# Substitutions in a minibinder against ScpB

The target is the bacterial SMC-Scp complex subunit ScpB.

Target sequence: MNELTAKIEAVLFLTTKPMTFKKLAQILEAKESEIENSVRELSEIKNQFLSGIHLVIAGDEVSLGTNPEFTEIVAVVTKEETESELTRPQLETLTIVAYRGPITKAEIEHIRGVNCSIILRNLLMRGLIEEGEDTSKITSVFTLSSQMLKSLGAHSVEELPDYSDFHKNAKIDRMLEAIATDNLESEEL

Starting binder: MTFLERVKELLKEAKNAFKEFNEEGIAPYNSKKDPAYKEIGKMIKKFGEWMIKRLEETIKELEKEEQ

Structure prediction before any mutation:
């Protein structure tokens, strides 16, 4: 196990979603072949009988997950997050993501005036929204999911009623403008 | 759970979540002074009404395929 393997583990611990070998190679300034080899080595170390945390490899993506032998305990902890009905706050948040996506958690929270971590997690777990990365790779963005579009019989968000009026809305854009300006100034540092 | 069953469940939940919603909303959007919140309230109302209608149409189409 070398320094690259340890860096991969640290990055996967900080993220909560699968990362591609290509993305890991970009972040860590390494070749994709080196990433693949280090991921394989890491999985041999992590994926032990007595480890609570395993490496999960799916196609060209890798993430950390819980050891499947502990499914019962994990299910107890996550039960209340997956059994809730679609609530009024969740419908409101879903709408914001549908019209203003790609949108960050900070922007959603600015509109709603409250912390949205639990709401966003519920919407993600239900498959109603998707999490992606902005071009800066600093923070996540959210969009309406393909599953939700299929349920609505729609091919894209542009089929939403008055999409252009709400997606580019002068009053809403101005409300969010202060966040974008702060991000630009931070990037200069 | 089948795709049809998931859409039926989502429809029931959307109807419950939306049944007390009006044009200005009951939540903080109609009590806030920033004019952006009135636009957000309109957006949420339009989506909720459209979402319910579209889910009903998907269910009808899927049930035709079972016949």
């Amino acid at each position: 196990m070398n320094e690259l393997t340890a860096k991969i583990e640290a990055v996967l611990f900080l993220t909560t979603k699968p990362m591609t070998f290509k993305k890991l190679a970009q972040i860590l300034e390494a070749k994709e072949s080196e990433i693949e080899n280090s991921v394989r080595e890491l999985s041999e170390i992590k994926n032990q009988f007595l480890s609570g945390i395993h490496l999960v490899i799916a196609g060209d993506e890798v993430s950390l997950g819980t050891n499947p032998e502990f499914t019962e305990i994990v299910a107890v902890v996550t039960k209340e997050e997956t059994e809730s009905e679609l609530t009024r706050p969740q419908l409101e948040t879903l709408t914001i993501v549908a019209y203003r996506g790609p949108i960050t958690k900070a922007e959603i929270e600015h509109i709603r005036g409250v912390n949205c971590s639990i709401i966003l997690r519920n919407l993600l777990m239900r498959g109603l929204i998707e999490e992606g990365e902005d071009t800066s790779k600093i923070t996540s963005v959210f969009t309406l999911s393909s599953q939700m579009l299929k349920s609505l019989g729609a091919h894209s968000v542009e089929e939403l009623p008055d999409y252009s009026d709400f997606h580019k809305n002068a009053k809403i854009d101005r409300m969010l403008e202060a966040i974008a300006t702060d991000n630009l100034e931070s990037e200069e540092l | 759970m089948t795709f049809l069953e998931r859409v039926k469940e989502l429809l029931k939940e959307a109807k419950n979540a939306f049944k007390e919603f009006n044009e200005e909303g009951i939540a903080p959007y109609n009590s806030k002074k920033d004019p952006a919140y009135k636009e957000i309230g309109k957006m949420i109302k339009k989506f909720g009404e459209w979402m319910i209608k579209r889910l009903e149409e998907t269910i009808k189409e899927l049930e035709k395929e079972e016949q």

All structures and changes in binding described here were predicted by computation, and none was measured.

## The binder's loop and helix faces

The first variant changed the binder's glutamate 20 to aspartate and tyrosine 29 to aspartate, and it scored level with the starting design. Position 20, in the first helix, only grazed target Arg88 with either side chain. In the loop, Tyr29 had rested against target Glu92, whereas Asp29 found no lasting partner. That contact appeared dispensable, although new ones elsewhere may have compensated. The starting design remained the running best.

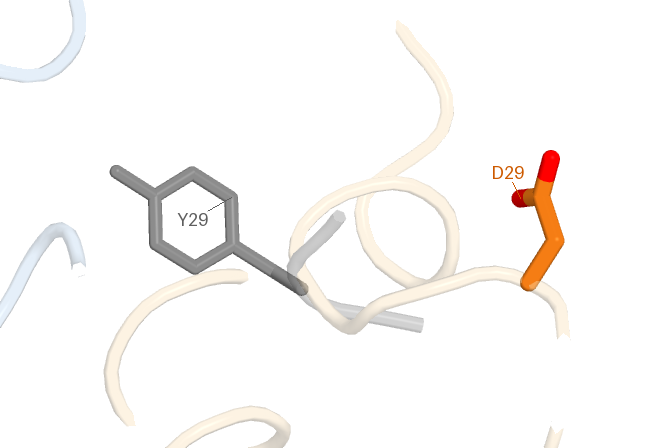
Tyrosine 29 to aspartate, with the old binder overlaid on the new pose and the old side chain gray, the new one orange and target residues blue, though none is near enough to be drawn here. Each close-up shows one of several predicted models, with close polar atoms joined by dashes; the description keeps to bonds found in a majority of the models.

Changing isoleucine 44 to alanine and lysine 46 to glutamate, both in the second helix, was predicted to impair binding. Ile44 had lain against target Glu92 and Thr95, but the small alanine reached only Thr95. Lys46 had formed a salt bridge with target Asp162, and glutamate put a like charge there instead. Either change could explain the decline, and both were dropped.

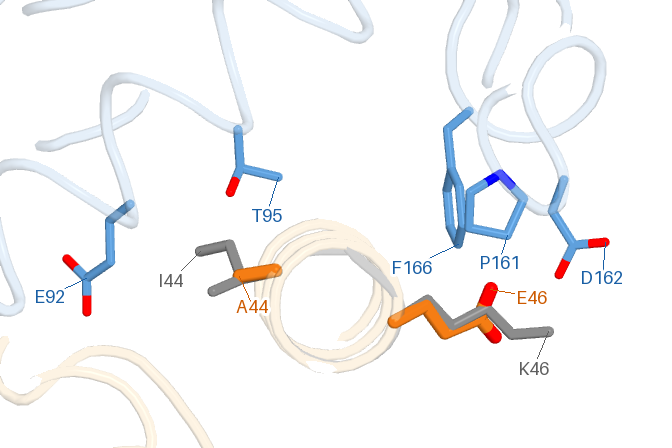
Lysine 46 to glutamate and isoleucine 44 to alanine, with target Glu92, Thr95, Pro161, Asp162 and Phe166.

A variant with phenylalanine 3 to proline and alanine 14 to lysine scored far below the running best. Phe3 had packed against target Lys150 and Ser151, while proline held no stable contact. Lys14, like the alanine before it, only skimmed the loop around target Leu86. The binder's Val7 and Leu10 also lost their packing, suggesting that the start of the first helix had come loose, though neither substitution was tested alone.

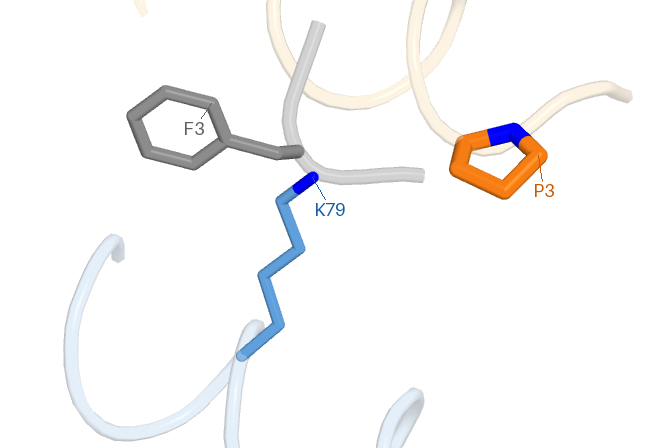
Phenylalanine 3 to proline, with the old binder overlaid on the new pose and target Lys79 drawn.

Glutamate 39 to glutamine, in the second helix, left predicted binding essentially unchanged. The amide kept the hydrogen bond to target Asn169 and the packing against Asn169, Lys171 and Ile172. The negative charge therefore seemed unnecessary, even beside a lysine.

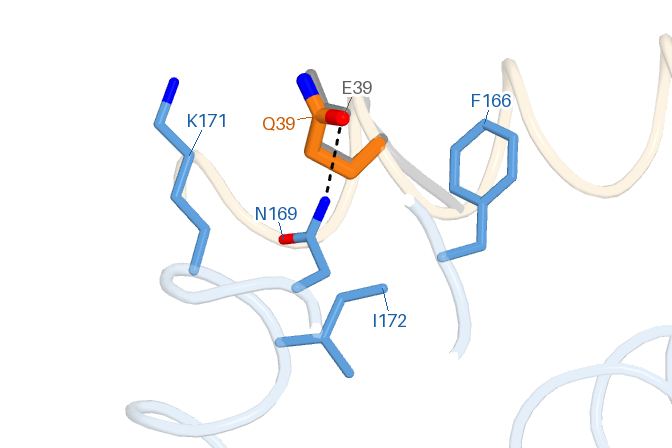
Glutamate 39 to glutamine, with target Phe166, Asn169, Lys171 and Ile172.

## The hydrophobic surface and its borders

With arginine 6 to asparagine and leucine 10 to isoleucine, the binder scored about the same as the running best. Position 6 brushed target Gln147 before and after. Leu10 had sat against target Leu128 and Met148, which isoleucine touched only lightly. Looser packing was apparently tolerable with a side chain that was still hydrophobic.

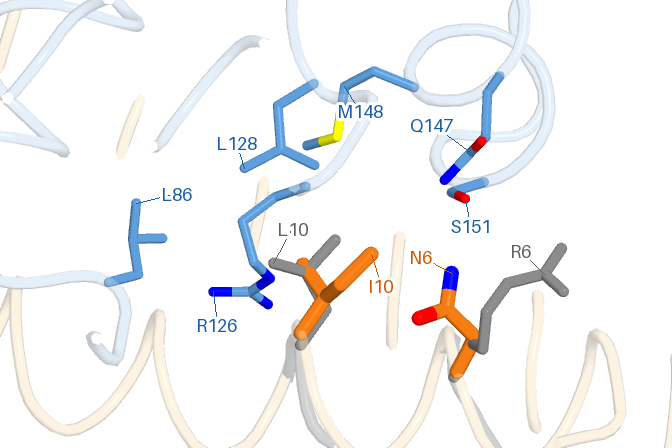
Leucine 10 to isoleucine and arginine 6 to asparagine, with target Leu86, Arg126, Leu128, Gln147, Met148 and Ser151.

Methionine 43 to leucine, paired with tryptophan 50 to leucine, scored below the running best. Leu43 retained target Thr95, Tyr99 and Phe166 but no longer reached Ile96. The broad ring of Trp50 had covered target Leu152, Leu160 and Pro161, of which leucine kept only Pro161. Between these positions, the binder's Phe47 lost target Leu91 and Leu160 while gaining Leu152. Poorer coverage of this nonpolar surface was the likely cost, but it could not be assigned to one substitution.

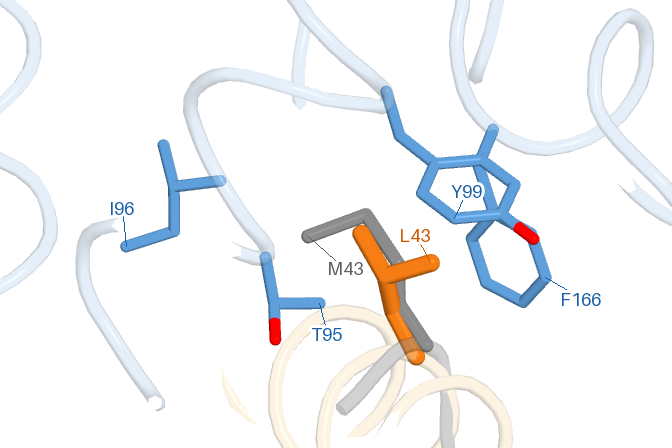
Methionine 43 to leucine, with target Thr95, Ile96, Tyr99 and Phe166.

Alanine 17 to tryptophan made no clear difference to predicted binding. Alanine had packed on target Leu91, and tryptophan added Thr87 and Gln90, with a hydrogen bond to the latter. Meanwhile, the binder's Glu13 lost its packing on target Glu85 and Leu86, and Phe47 lost Leu91. The large ring seemed to trade contacts with its neighbors, and it was not retained.

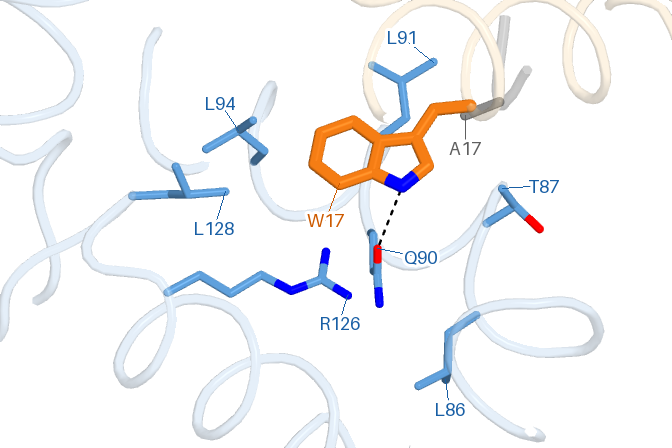
Alanine 17 to tryptophan, with target Leu86, Thr87, Gln90, Leu91, Leu94, Arg126 and Leu128.

Leucine 10 to lysine was predicted to impair binding. Lysine still lay against target Leu128 and Met148 and also reached Ser151, yet it brought a charge to a largely nonpolar patch. Since the looser isoleucine had been tolerated, hydrophobic character probably mattered more here than close contact.

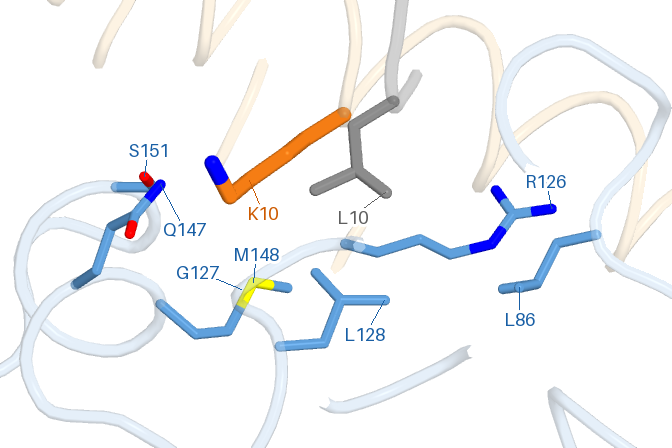
Leucine 10 to lysine, with target Leu86, Arg126, Gly127, Leu128, Gln147, Met148 and Ser151.

Next came alanine 17 to phenylalanine with lysine 46 to phenylalanine, which scored below the running best. Phe17 kept target Leu91 and added Arg88, while the binder's Phe18 lost Leu91. Phe46 packed against target Pro161, Asp162 and Phe166 but could not form the salt bridge. Both variants lacking that bridge had declined, and position 17 had tolerated tryptophan, so the evidence pointed toward Lys46 without isolating it.

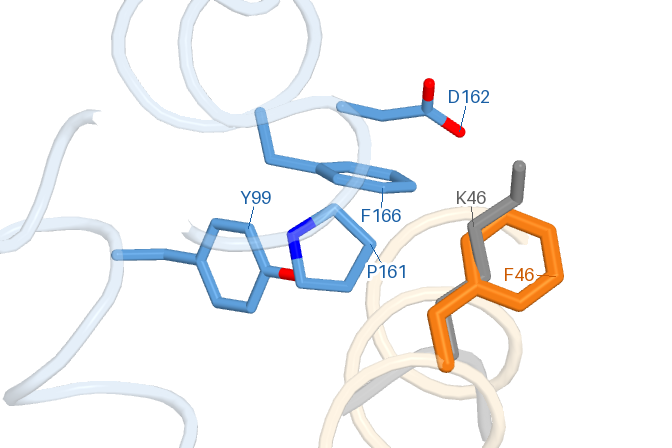
Lysine 46 to phenylalanine, with target Tyr99, Pro161, Asp162 and Phe166.

## Around target Arg88 and Lys171

Isoleucine 26 to tyrosine, in the binder's loop, was predicted to improve binding. Isoleucine had only grazed target Arg88, whereas tyrosine packed against Glu92. A ring with a polar hydroxyl may suit this charged region better than a purely aliphatic group. The gain could also have been indirect: the binder's Glu24 formed a salt bridge with target Arg88, and Glu13 hydrogen-bonded to the backbone of target Leu86, although Tyr37 lost its bond to the backbone of target Ile111. This variant became the running best, and Tyr26 was carried forward.

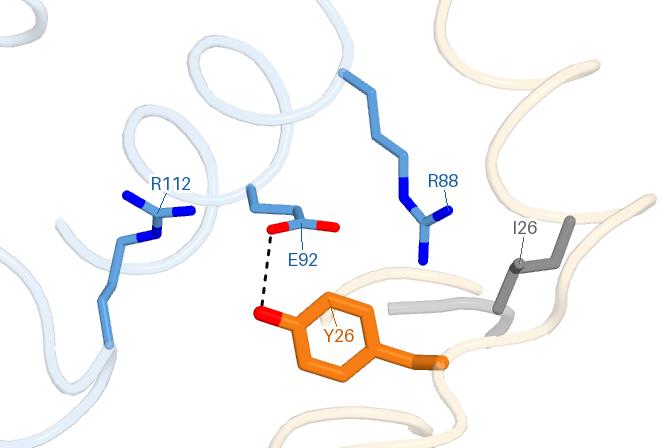
Isoleucine 26 to tyrosine, with target Arg88, Glu92 and Arg112.

On that background, glutamate 39 to aspartate with lysine 42 to leucine scored roughly level. The shorter Asp39 kept the hydrogen bond to target Asn169 and exchanged its packing for a salt bridge with Lys171. Leu42 leaned on target Phe166 as lysine had. With no net gain, neither substitution was kept.

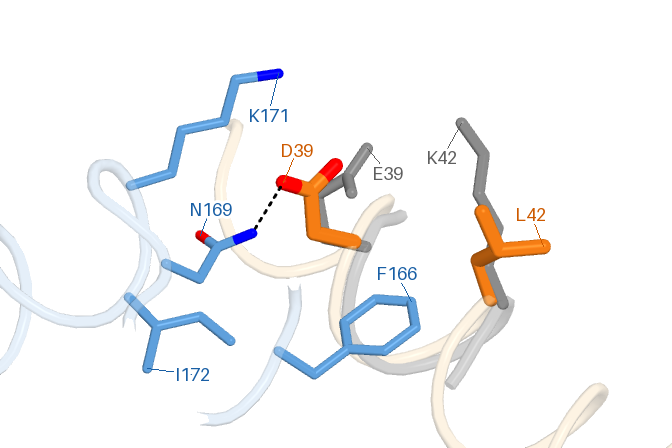
Glutamate 39 to aspartate and lysine 42 to leucine, with target Phe166, Asn169, Lys171 and Ile172.

Predicted binding also held steady when phenylalanine 18 was changed to histidine. The smaller, more polar ring made only glancing contact with target Leu91, where phenylalanine had packed. The binder's Phe21 picked up target Glu92, which may have offset the loss.

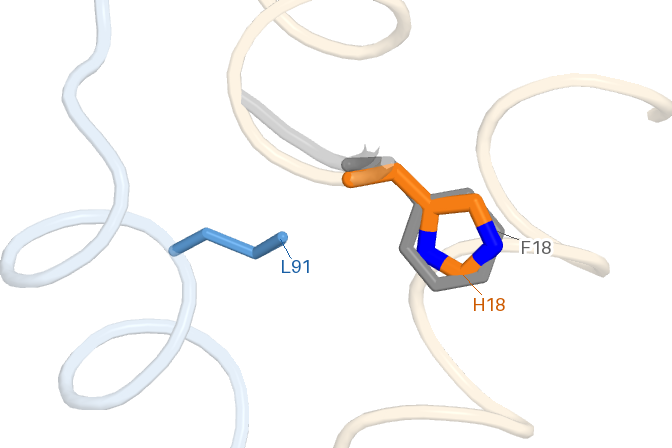
Phenylalanine 18 to histidine, with target Leu91.

Isoleucine 40 to arginine scored below the running best. Isoleucine had nestled against target Ile111 and Ile172. Arginine gave up that packing for a hydrogen bond to the Ile111 backbone, and the binder's Met43 lost target Thr95. The polar bond was probably a poor exchange for a nonpolar fit between the target's isoleucines.

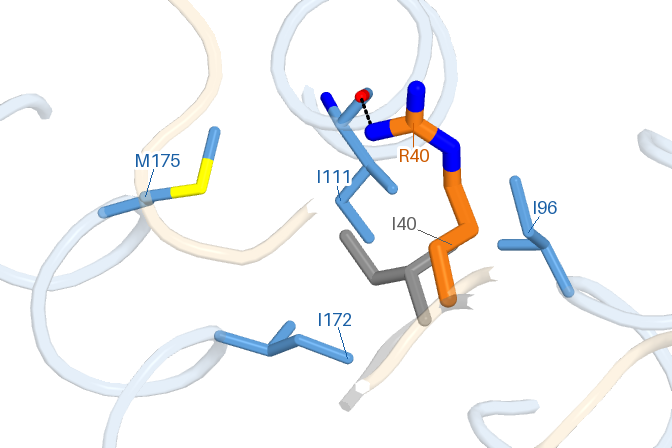
Isoleucine 40 to arginine, with target Ile96, Ile111, Ile172 and Met175.

## The periphery of the interface

Lysine 42 to glutamate had little predicted effect on binding. Contact with target Phe166 became marginal, while the binder's Glu39 gained a salt bridge with target Lys171. Having accepted both leucine and a reversed charge, position 42 appeared undemanding.

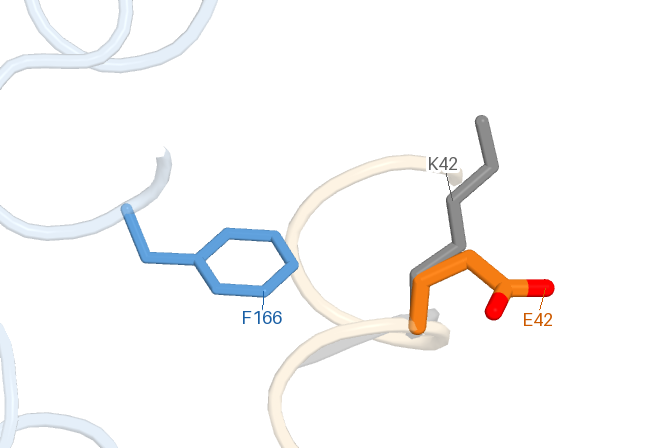
Lysine 42 to glutamate, with target Phe166.

Changing arginine 6 to glutamate scored on a par with the running best. Like arginine and asparagine, glutamate merely brushed target Gln147, presumably too lightly for charge to matter.

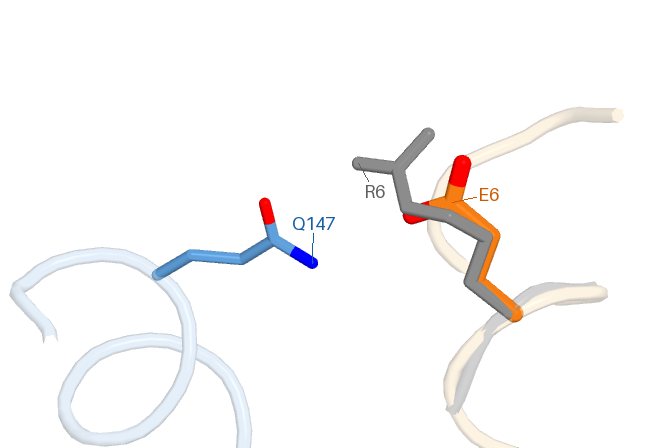
Arginine 6 to glutamate, with target Gln147.

For glutamate 66 to alanine, predicted binding was much the same. Neither side chain, at the far end of the second helix, made lasting contact with the target, so there was little to gain or lose.

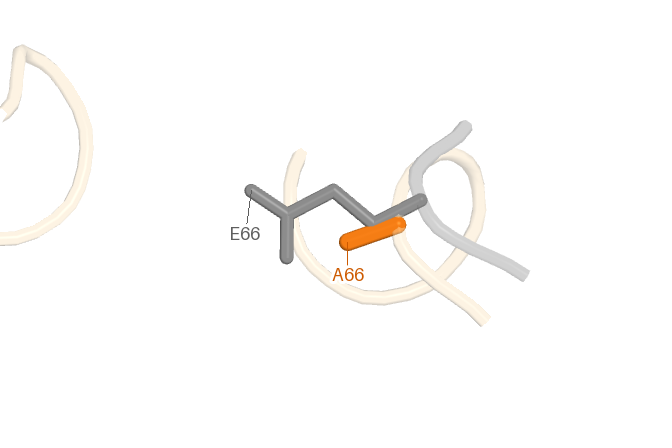
Glutamate 66 to alanine, with no target residue near enough to be drawn.

## Beside target Glu85, Arg88 and Glu92

Glutamate 9 to glutamine together with glutamate 24 to serine scored above the running best. Glu9 had no stable partner, and Gln9 lightly touched target Glu85. Ser24 replaced the packing and salt bridge to target Arg88 with a hydrogen bond. Removing a negative charge near Glu85 may have helped, but the binder's Glu13 now sat close to that same acid, and the contacts did not clearly explain the gain. Both substitutions were carried forward in the new running best.

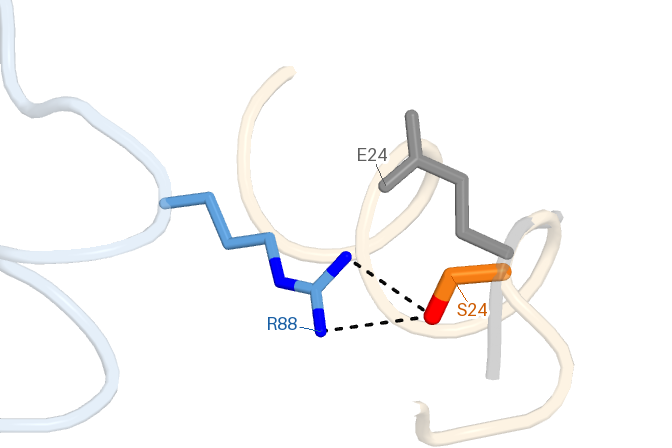
Glutamate 24 to serine, with target Arg88.

Isoleucine 44 to lysine was predicted to impair binding severely. Lysine kept the packing on target Glu92 and Thr95 and even formed a salt bridge with Glu92, but its charge lay close to target Arg88. The binder's Phe21 and Ser24 both lost their hold on that arginine, so repulsion plausibly outweighed the new bridge. Together with the earlier alanine variant, this suggested a preference for an uncharged side chain of some bulk, and Ile44 stayed.

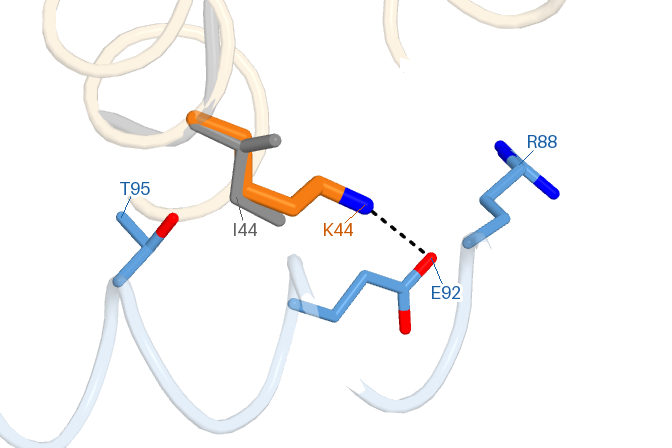
Isoleucine 44 to lysine, with target Arg88, Glu92 and Thr95.

## What the predictions favor against ScpB

The best design overall carried glutamate 9 to glutamine, glutamate 24 to serine and isoleucine 26 to tyrosine, and it scored above the starting design. Its interface was modelled with confidence. In that model, the binder's Tyr29 and the backbone of Ala27 hydrogen-bonded to target Glu92 and Arg88, respectively. Tyr26 no longer showed steady packing, so its benefit may have been indirect.

Best design: MTFLERVKQLLKEAKNAFKEFNESGYAPYNSKKDPAYKEIGKMIKKFGEWMIKRLEETIKELEKEEQ

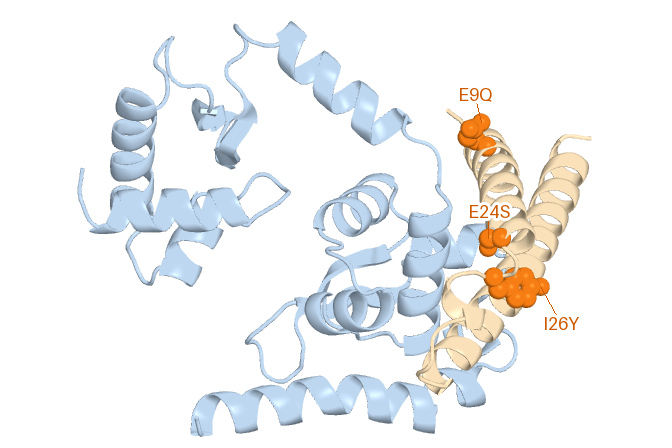
The whole final complex, with the target pale blue, the binder pale orange and the side chains that differ from the start as orange spheres.

The predictions favored a hydrophobic face on the binder's second helix: Ile40 against target Ile111 and Ile172, Ile44 against Glu92 and Thr95, and large side chains at 43 and 50. Binder Phe47, Met51 and Leu55 extended that face, and Arg54 and Thr58 bonded to the target backbone, though none of these was varied. In the first helix, the predictions favored a nonpolar residue at 10 and, less certainly, phenylalanine at 3.

Around this core, they favored a positive charge at binder position 46 facing target Asp162, tyrosine at 26, and the neutral polar pair Gln9 and Ser24. Binder positions 6, 18, 39, 42 and 66 tolerated the substitutions tried, and extra bulk at 17 brought no gain. The clearest thing to avoid was a positive charge at 10, 40 or 44, where even a new hydrogen bond or salt bridge did not rescue predicted binding.